Scientist: What surface does this nanobody cover on its target, an ATP-binding protein from Gemmobacter?

The target is: MVFERSHFRADPVSVRAALQRFEQGSVLGPLGADHRDCVLLVLAEVLNNVAEHAYAGDAGPVAVALRLRGRSIEARVVDRGGVAPALGIGRACDPLALPEGGFGTGLIRTLASGICQESRMGCNILQFRMDVDNVA

The starting binder is: QVQLVESGGGLVQAGGSLRLSCAASGSISSKSAFGWYRQAPGKQRELVAAIFGRRGTFYADSVKGRFTISRDNAKNTVYLQMNSLKPGDTAVYYCNLGLLEVYTVEDYWGQGTQVTVSS

Colleague: A mostly helical face, with hydrophobic patches among acidic residues. The binder's CDR3 lies across target R16, L19, L40 and L41, CDR2 meets D34 and C38, and CDR1 reaches E23. Numbering is sequential along each chain, without an antibody scheme. Every structure and change in binding here is predicted rather than measured. Each design is compared with the best so far, the template.

Scientist: Binder F52, in CDR2, rests against target C38 and L111. Gain, loss or no change from F52→T?

Colleague: No predicted change, so the template stays. Threonine reaches the same residues, which may be enough in this pose, although binder R54 loses its backbone hydrogen bond to target D34.

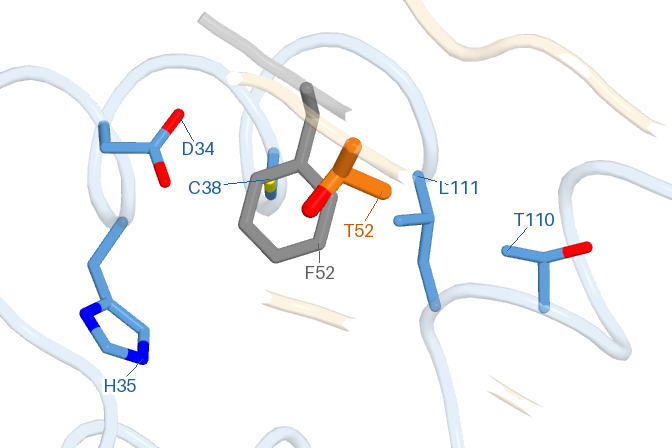
F52→T, with the old side chain gray, the new one orange, and target D34, C38 and L111 blue. Throughout, dashed lines are the polar contacts of just the one model drawn; only those that persist from model to model count as bonds in the text.

Scientist: Binder S30, in CDR1, grazes target D37. Is binding worse or better with S30→R?

Colleague: Neither, as modelled. Arginine only brushes target D34 and forms no salt bridge, so its charge probably adds little.

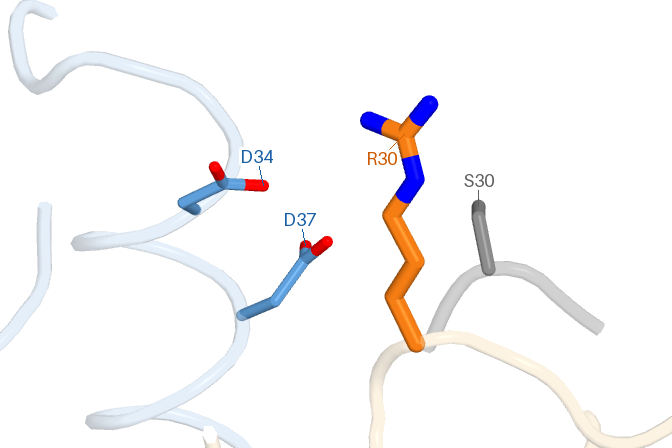
S30→R beside target D34 and D37.

Scientist: In CDR3, binder L97 and L99 lightly touch target F103 and L41, respectively. Is L97→P with L99→Y predicted to improve on the template?

Colleague: No, it is a large step backward, with no reliable pose. Proline might distort the loop's base, or tyrosine might crowd it, but their effects cannot be separated.

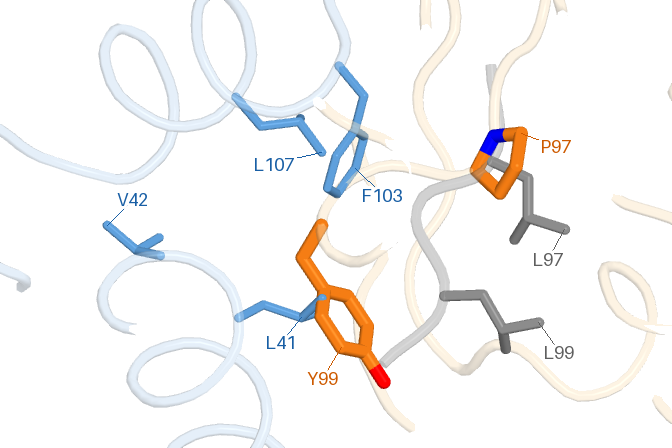
L97→P and L99→Y laid onto the template's pose, near target L41 and F103.

Scientist: Binder G98 skims target L41 and F103. Binder Y103, also in CDR3, lies against target R16, L19, Q20 and E23, hydrogen-bonding to the last. In which direction do G98→N and Y103→N push binding?

Colleague: Sharply downward in the prediction, and the binder cannot be placed with confidence. Losing tyrosine's broad surface could matter, though either substitution may be responsible.

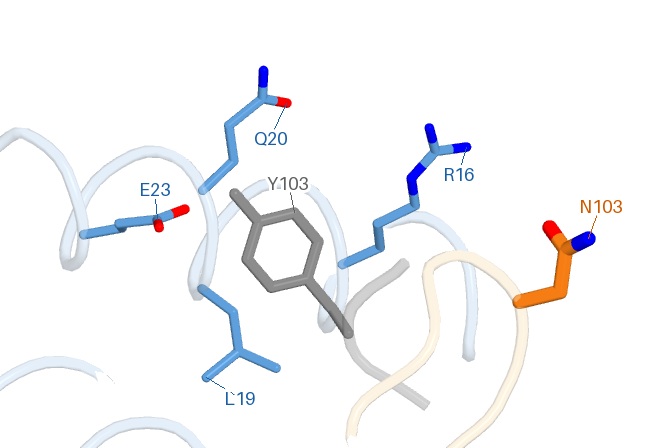
Y103→N laid onto the template's pose, with target R16, L19, Q20 and E23.

Scientist: Does F52→E, at the binder's contact with target C38 and L111, compromise binding?

Colleague: Yes, predicted binding suffers badly. No trustworthy pose emerges, but a carboxylate plausibly suits neither that nonpolar patch nor the nearby target acids.

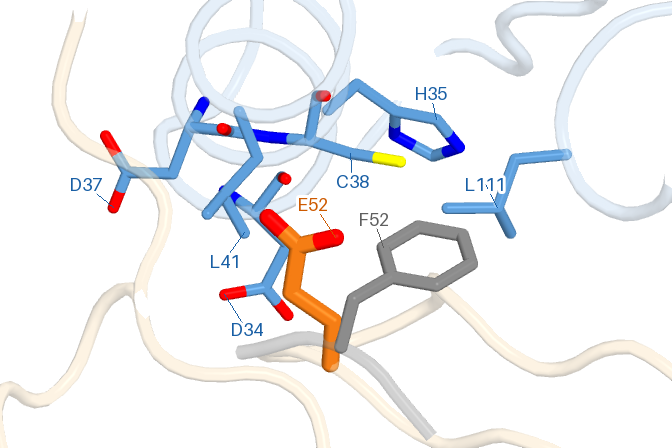
F52→E laid onto the template's pose, among target D34, D37, C38 and L111.

Scientist: Back to binder S30, at the fringe of target D37. Gain, loss or no change from S30→M?

Colleague: Essentially no computed change. Methionine finds no stable partner, and the pose shifts. Binder K31 gains a salt bridge to target D37 while binder L47 leaves target T110, among other trades that may cancel.

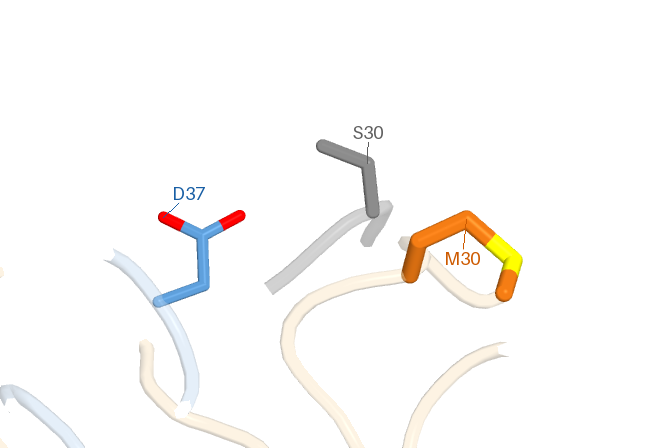
S30→M near target D37.

Scientist: Binder R55, in CDR2, hardly reaches target D34. Is binding worse or better with R55→G?

Colleague: Better, as predicted, and this becomes the template. The backbones of binder G55 and G53 now hydrogen-bond to target D34, and binder F52 trades target L111 for V135. Glycine's flexibility probably lets the loop curl around the aspartate.

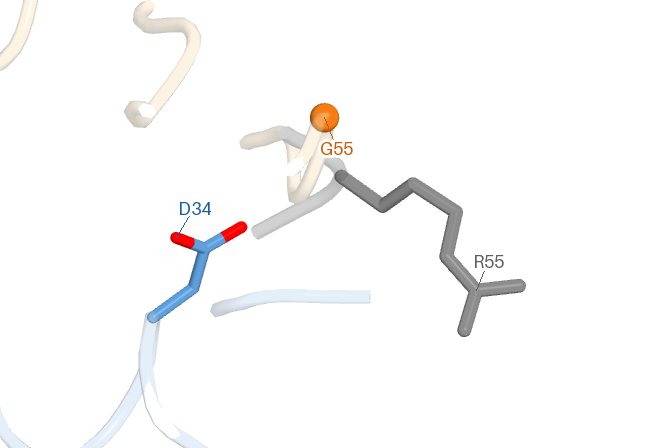
R55→G beside target D34.

Scientist: Binder F52 now sits against target D34, C38 and V135. Is F52→L expected to be an improvement?

Colleague: No, a step backward. Of those partners leucine keeps only D34, and binder G53 loses its hydrogen bond. Being hydrophobic is apparently not enough here.

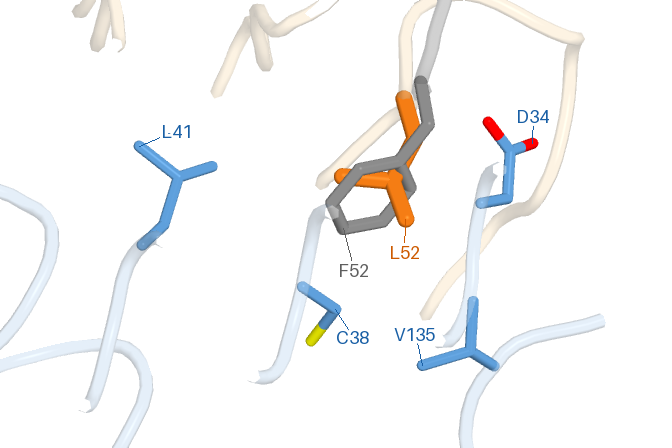
F52→L with target D34, C38, L41 and V135.

Scientist: Binder V105, in CDR3, contacts target A44. In which direction does V105→R push binding?

Colleague: Nowhere; the prediction stays put. Arginine forms a salt bridge with target E45, but binder K31, V102 and Y103 each lose some packing, perhaps offsetting it.

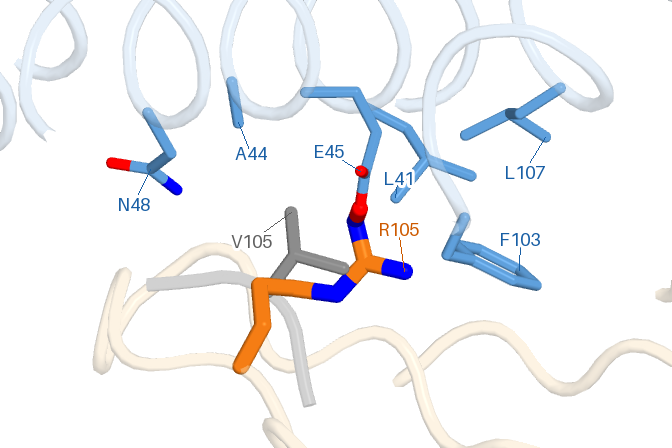
V105→R near target A44, E45 and N48.

Scientist: Binder G98 still only skims target L41 and F103. Does G98→R compromise binding?

Colleague: No, it is a predicted improvement and the new template. Arginine forms a salt bridge with target E45, hydrogen-bonds to target T105 and leans on target L107. Binder framework residues Y37 and R45 also engage T105, while several contacts with target F103 disappear. The long, charged side chain seems well placed to add both polar bonds and packing.

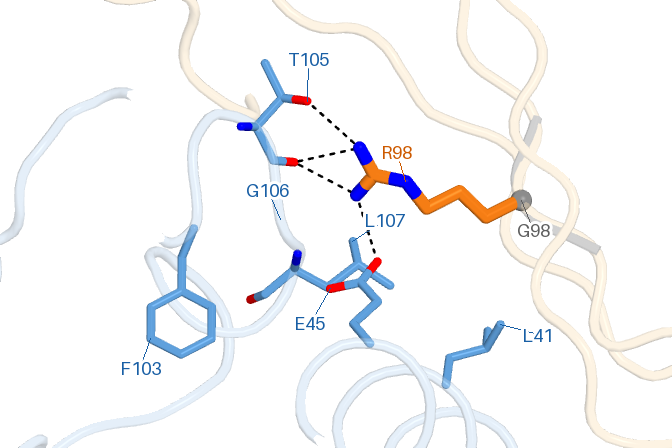
G98→R among target E45, F103, T105 and L107.

Scientist: With binder F52 against target D34, C38 and V135, is it gain, loss or no change from F52→I?

Colleague: A large predicted loss. Isoleucine touches target C38 and L111, and binder Y37 comes away from target T105. The altered fit may disturb how the whole binder sits.

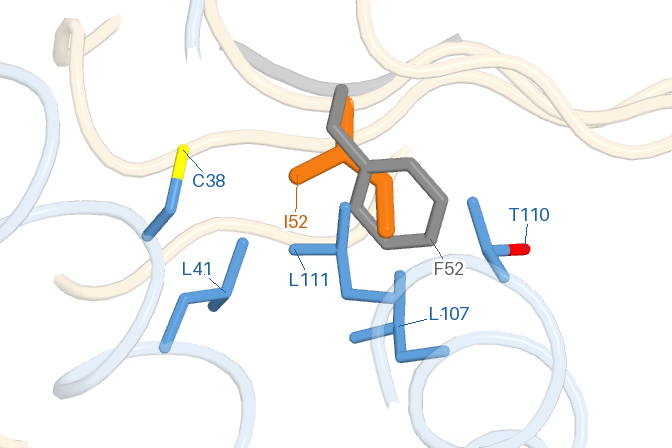
F52→I, with the old binder laid onto the new pose, near target C38, L41 and L111.

Scientist: Binder G53 bonds to target D34 through its backbone. Is binding worse or better with G53→E?

Colleague: Worse, as modelled. Glutamate lands close to target D37, and the like charges probably repel.

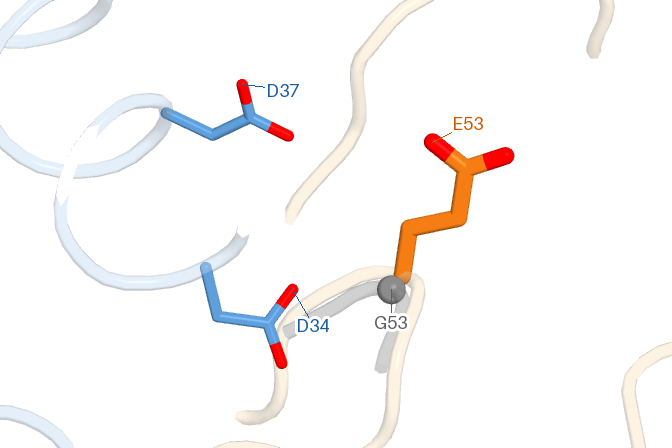
G53→E beside target D34 and D37.

Scientist: Binder Y103 spans target R16, L19, Q20 and E23. Is Y103→R predicted to improve on the template?

Colleague: No, they are roughly equal. Arginine retains only Q20, but binder F52 and R98 gain packing against target L41, which may compensate. Tyrosine stays.

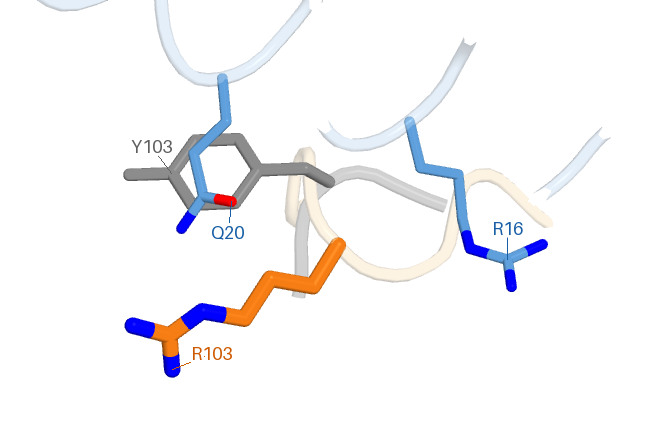
Y103→R, with the old binder laid onto the new pose, near target R16 and Q20.

Scientist: Binder L99 makes only glancing contact with target L41. In which direction does L99→Q push binding?

Colleague: Upward in the prediction, so it joins the template. Glutamine touches L41 just as lightly, and the contacts do not explain the gain.

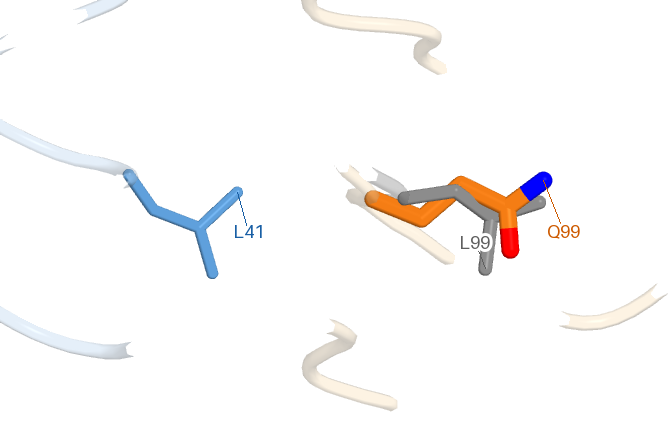
L99→Q beside target L41.

Scientist: Binder T57, in CDR2, shares a backbone-to-backbone hydrogen bond with target A136, and binder V105 touches target A44. Do T57→A and V105→L together compromise binding?

Colleague: No, computed binding improves, and both carry forward. Alanine keeps the backbone bond, leucine reaches target E45 as well as A44, and binder K31 gains packing against target E23. Leucine's reach may help, but neither substitution can take sole credit.

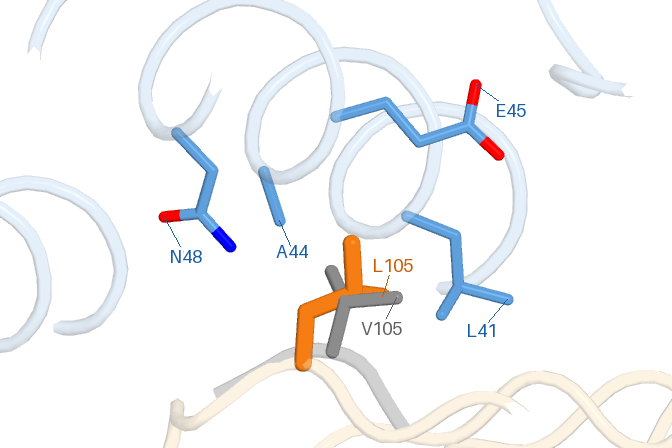
V105→L with target L41, A44, E45 and N48.

Scientist: So binder A57 holds target A136, and binder L105 covers target A44 and E45. Gain, loss or no change from A57→I with L105→Q?

Colleague: A predicted loss. The backbone bond survives and glutamine hydrogen-bonds to target N48, but binder K31 and F58 lose packing against target E23 and N134, respectively. New polar bonds may not repay that, and either substitution could be the cause.

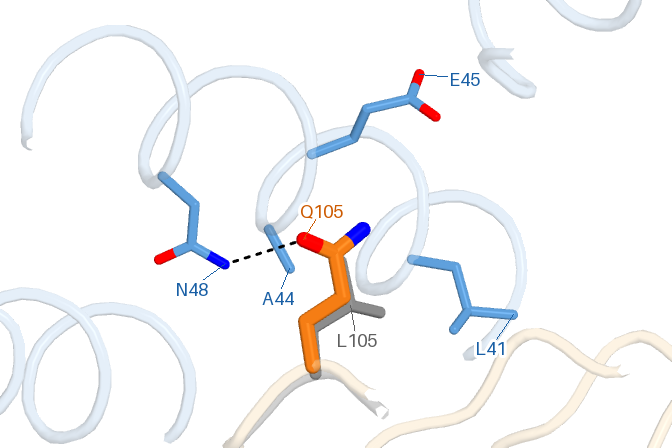
L105→Q near target A44, E45 and N48.

Scientist: In CDR3, binder L100 nestles against target L40 and L41, while binder Y103 covers target R16, L19, Q20 and E23. Is binding worse or better with L100→F and Y103→S?

Colleague: It is expected to be worse. Phenylalanine moves to target L19 and serine to target P12. Abandoning both original patches probably costs more than these contacts return, though each substitution's share is unknown.

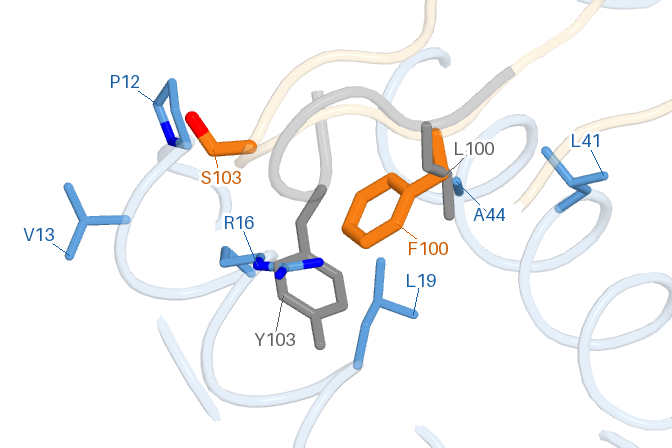
L100→F and Y103→S, with the old binder laid onto the new pose, near target P12, R16, L19 and L41.

Scientist: Binder F52 lies against target D34, C38, L41 and V135. Is F52→Y predicted to be an improvement?

Colleague: No, a large step backward. Tyrosine hydrogen-bonds to the backbone of target C38 and touches L111, but leaves D34 and V135, while binder Y37 loses target T105. Accommodating the hydroxyl may unsettle distant contacts.

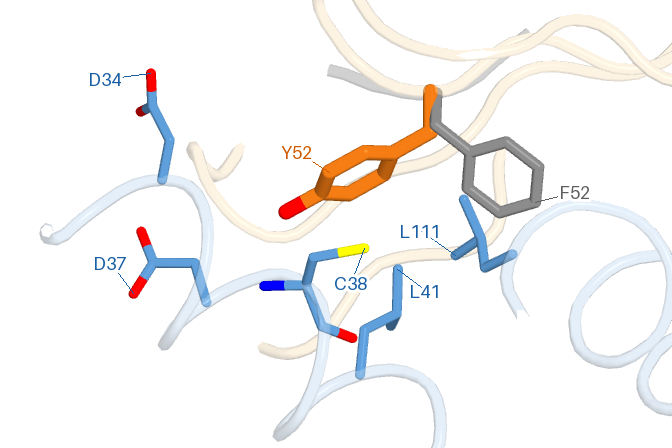
F52→Y among target D34, C38, L41 and L111.

Scientist: Which design comes out best overall?

Colleague: The one carrying R55→G, T57→A, G98→R, L99→Q and V105→L. It is predicted to bind far better than the start, with a confidently modelled interface.

Its sequence is: QVQLVESGGGLVQAGGSLRLSCAASGSISSKSAFGWYRQAPGKQRELVAAIFGRGGAFYADSVKGRFTISRDNAKNTVYLQMNSLKPGDTAVYYCNLRQLEVYTLEDYWGQGTQVTVSS

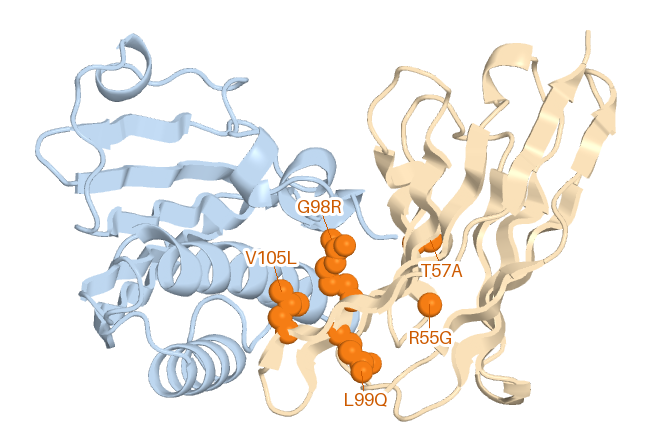
The final complex, with the target pale blue, the binder pale orange and side chains that differ from the start as orange spheres.

Scientist: What does this target want from a binder?

Colleague: The predictions favor meeting two of its acids in different ways. Target D34 takes backbone hydrogen bonds from binder positions 53 to 56, with glycines at 53 and 55. Target E45 takes a salt bridge from arginine at binder 98, which also joins the framework in holding target T105.

For packing, they favor phenylalanine at binder 52, although threonine matches it in the starting design. Binder L100 covers target L40 and L41, and binder K31 and Y103 meet target E23, though arginine is tolerated at 103. Glutamine is preferred to leucine at binder 99, and alanine at 57 with leucine at 105 is favored as a pair.

They argue against glutamate at binder 52 or 53, and against leucine, isoleucine or tyrosine at 52 once CDR2 wraps target D34. Proline at binder 97 and small polar residues at 103 are suspect, but appear only in paired substitutions. Positive charge alone is not enough either: arginine at binder 30 or 105 brings no predicted gain.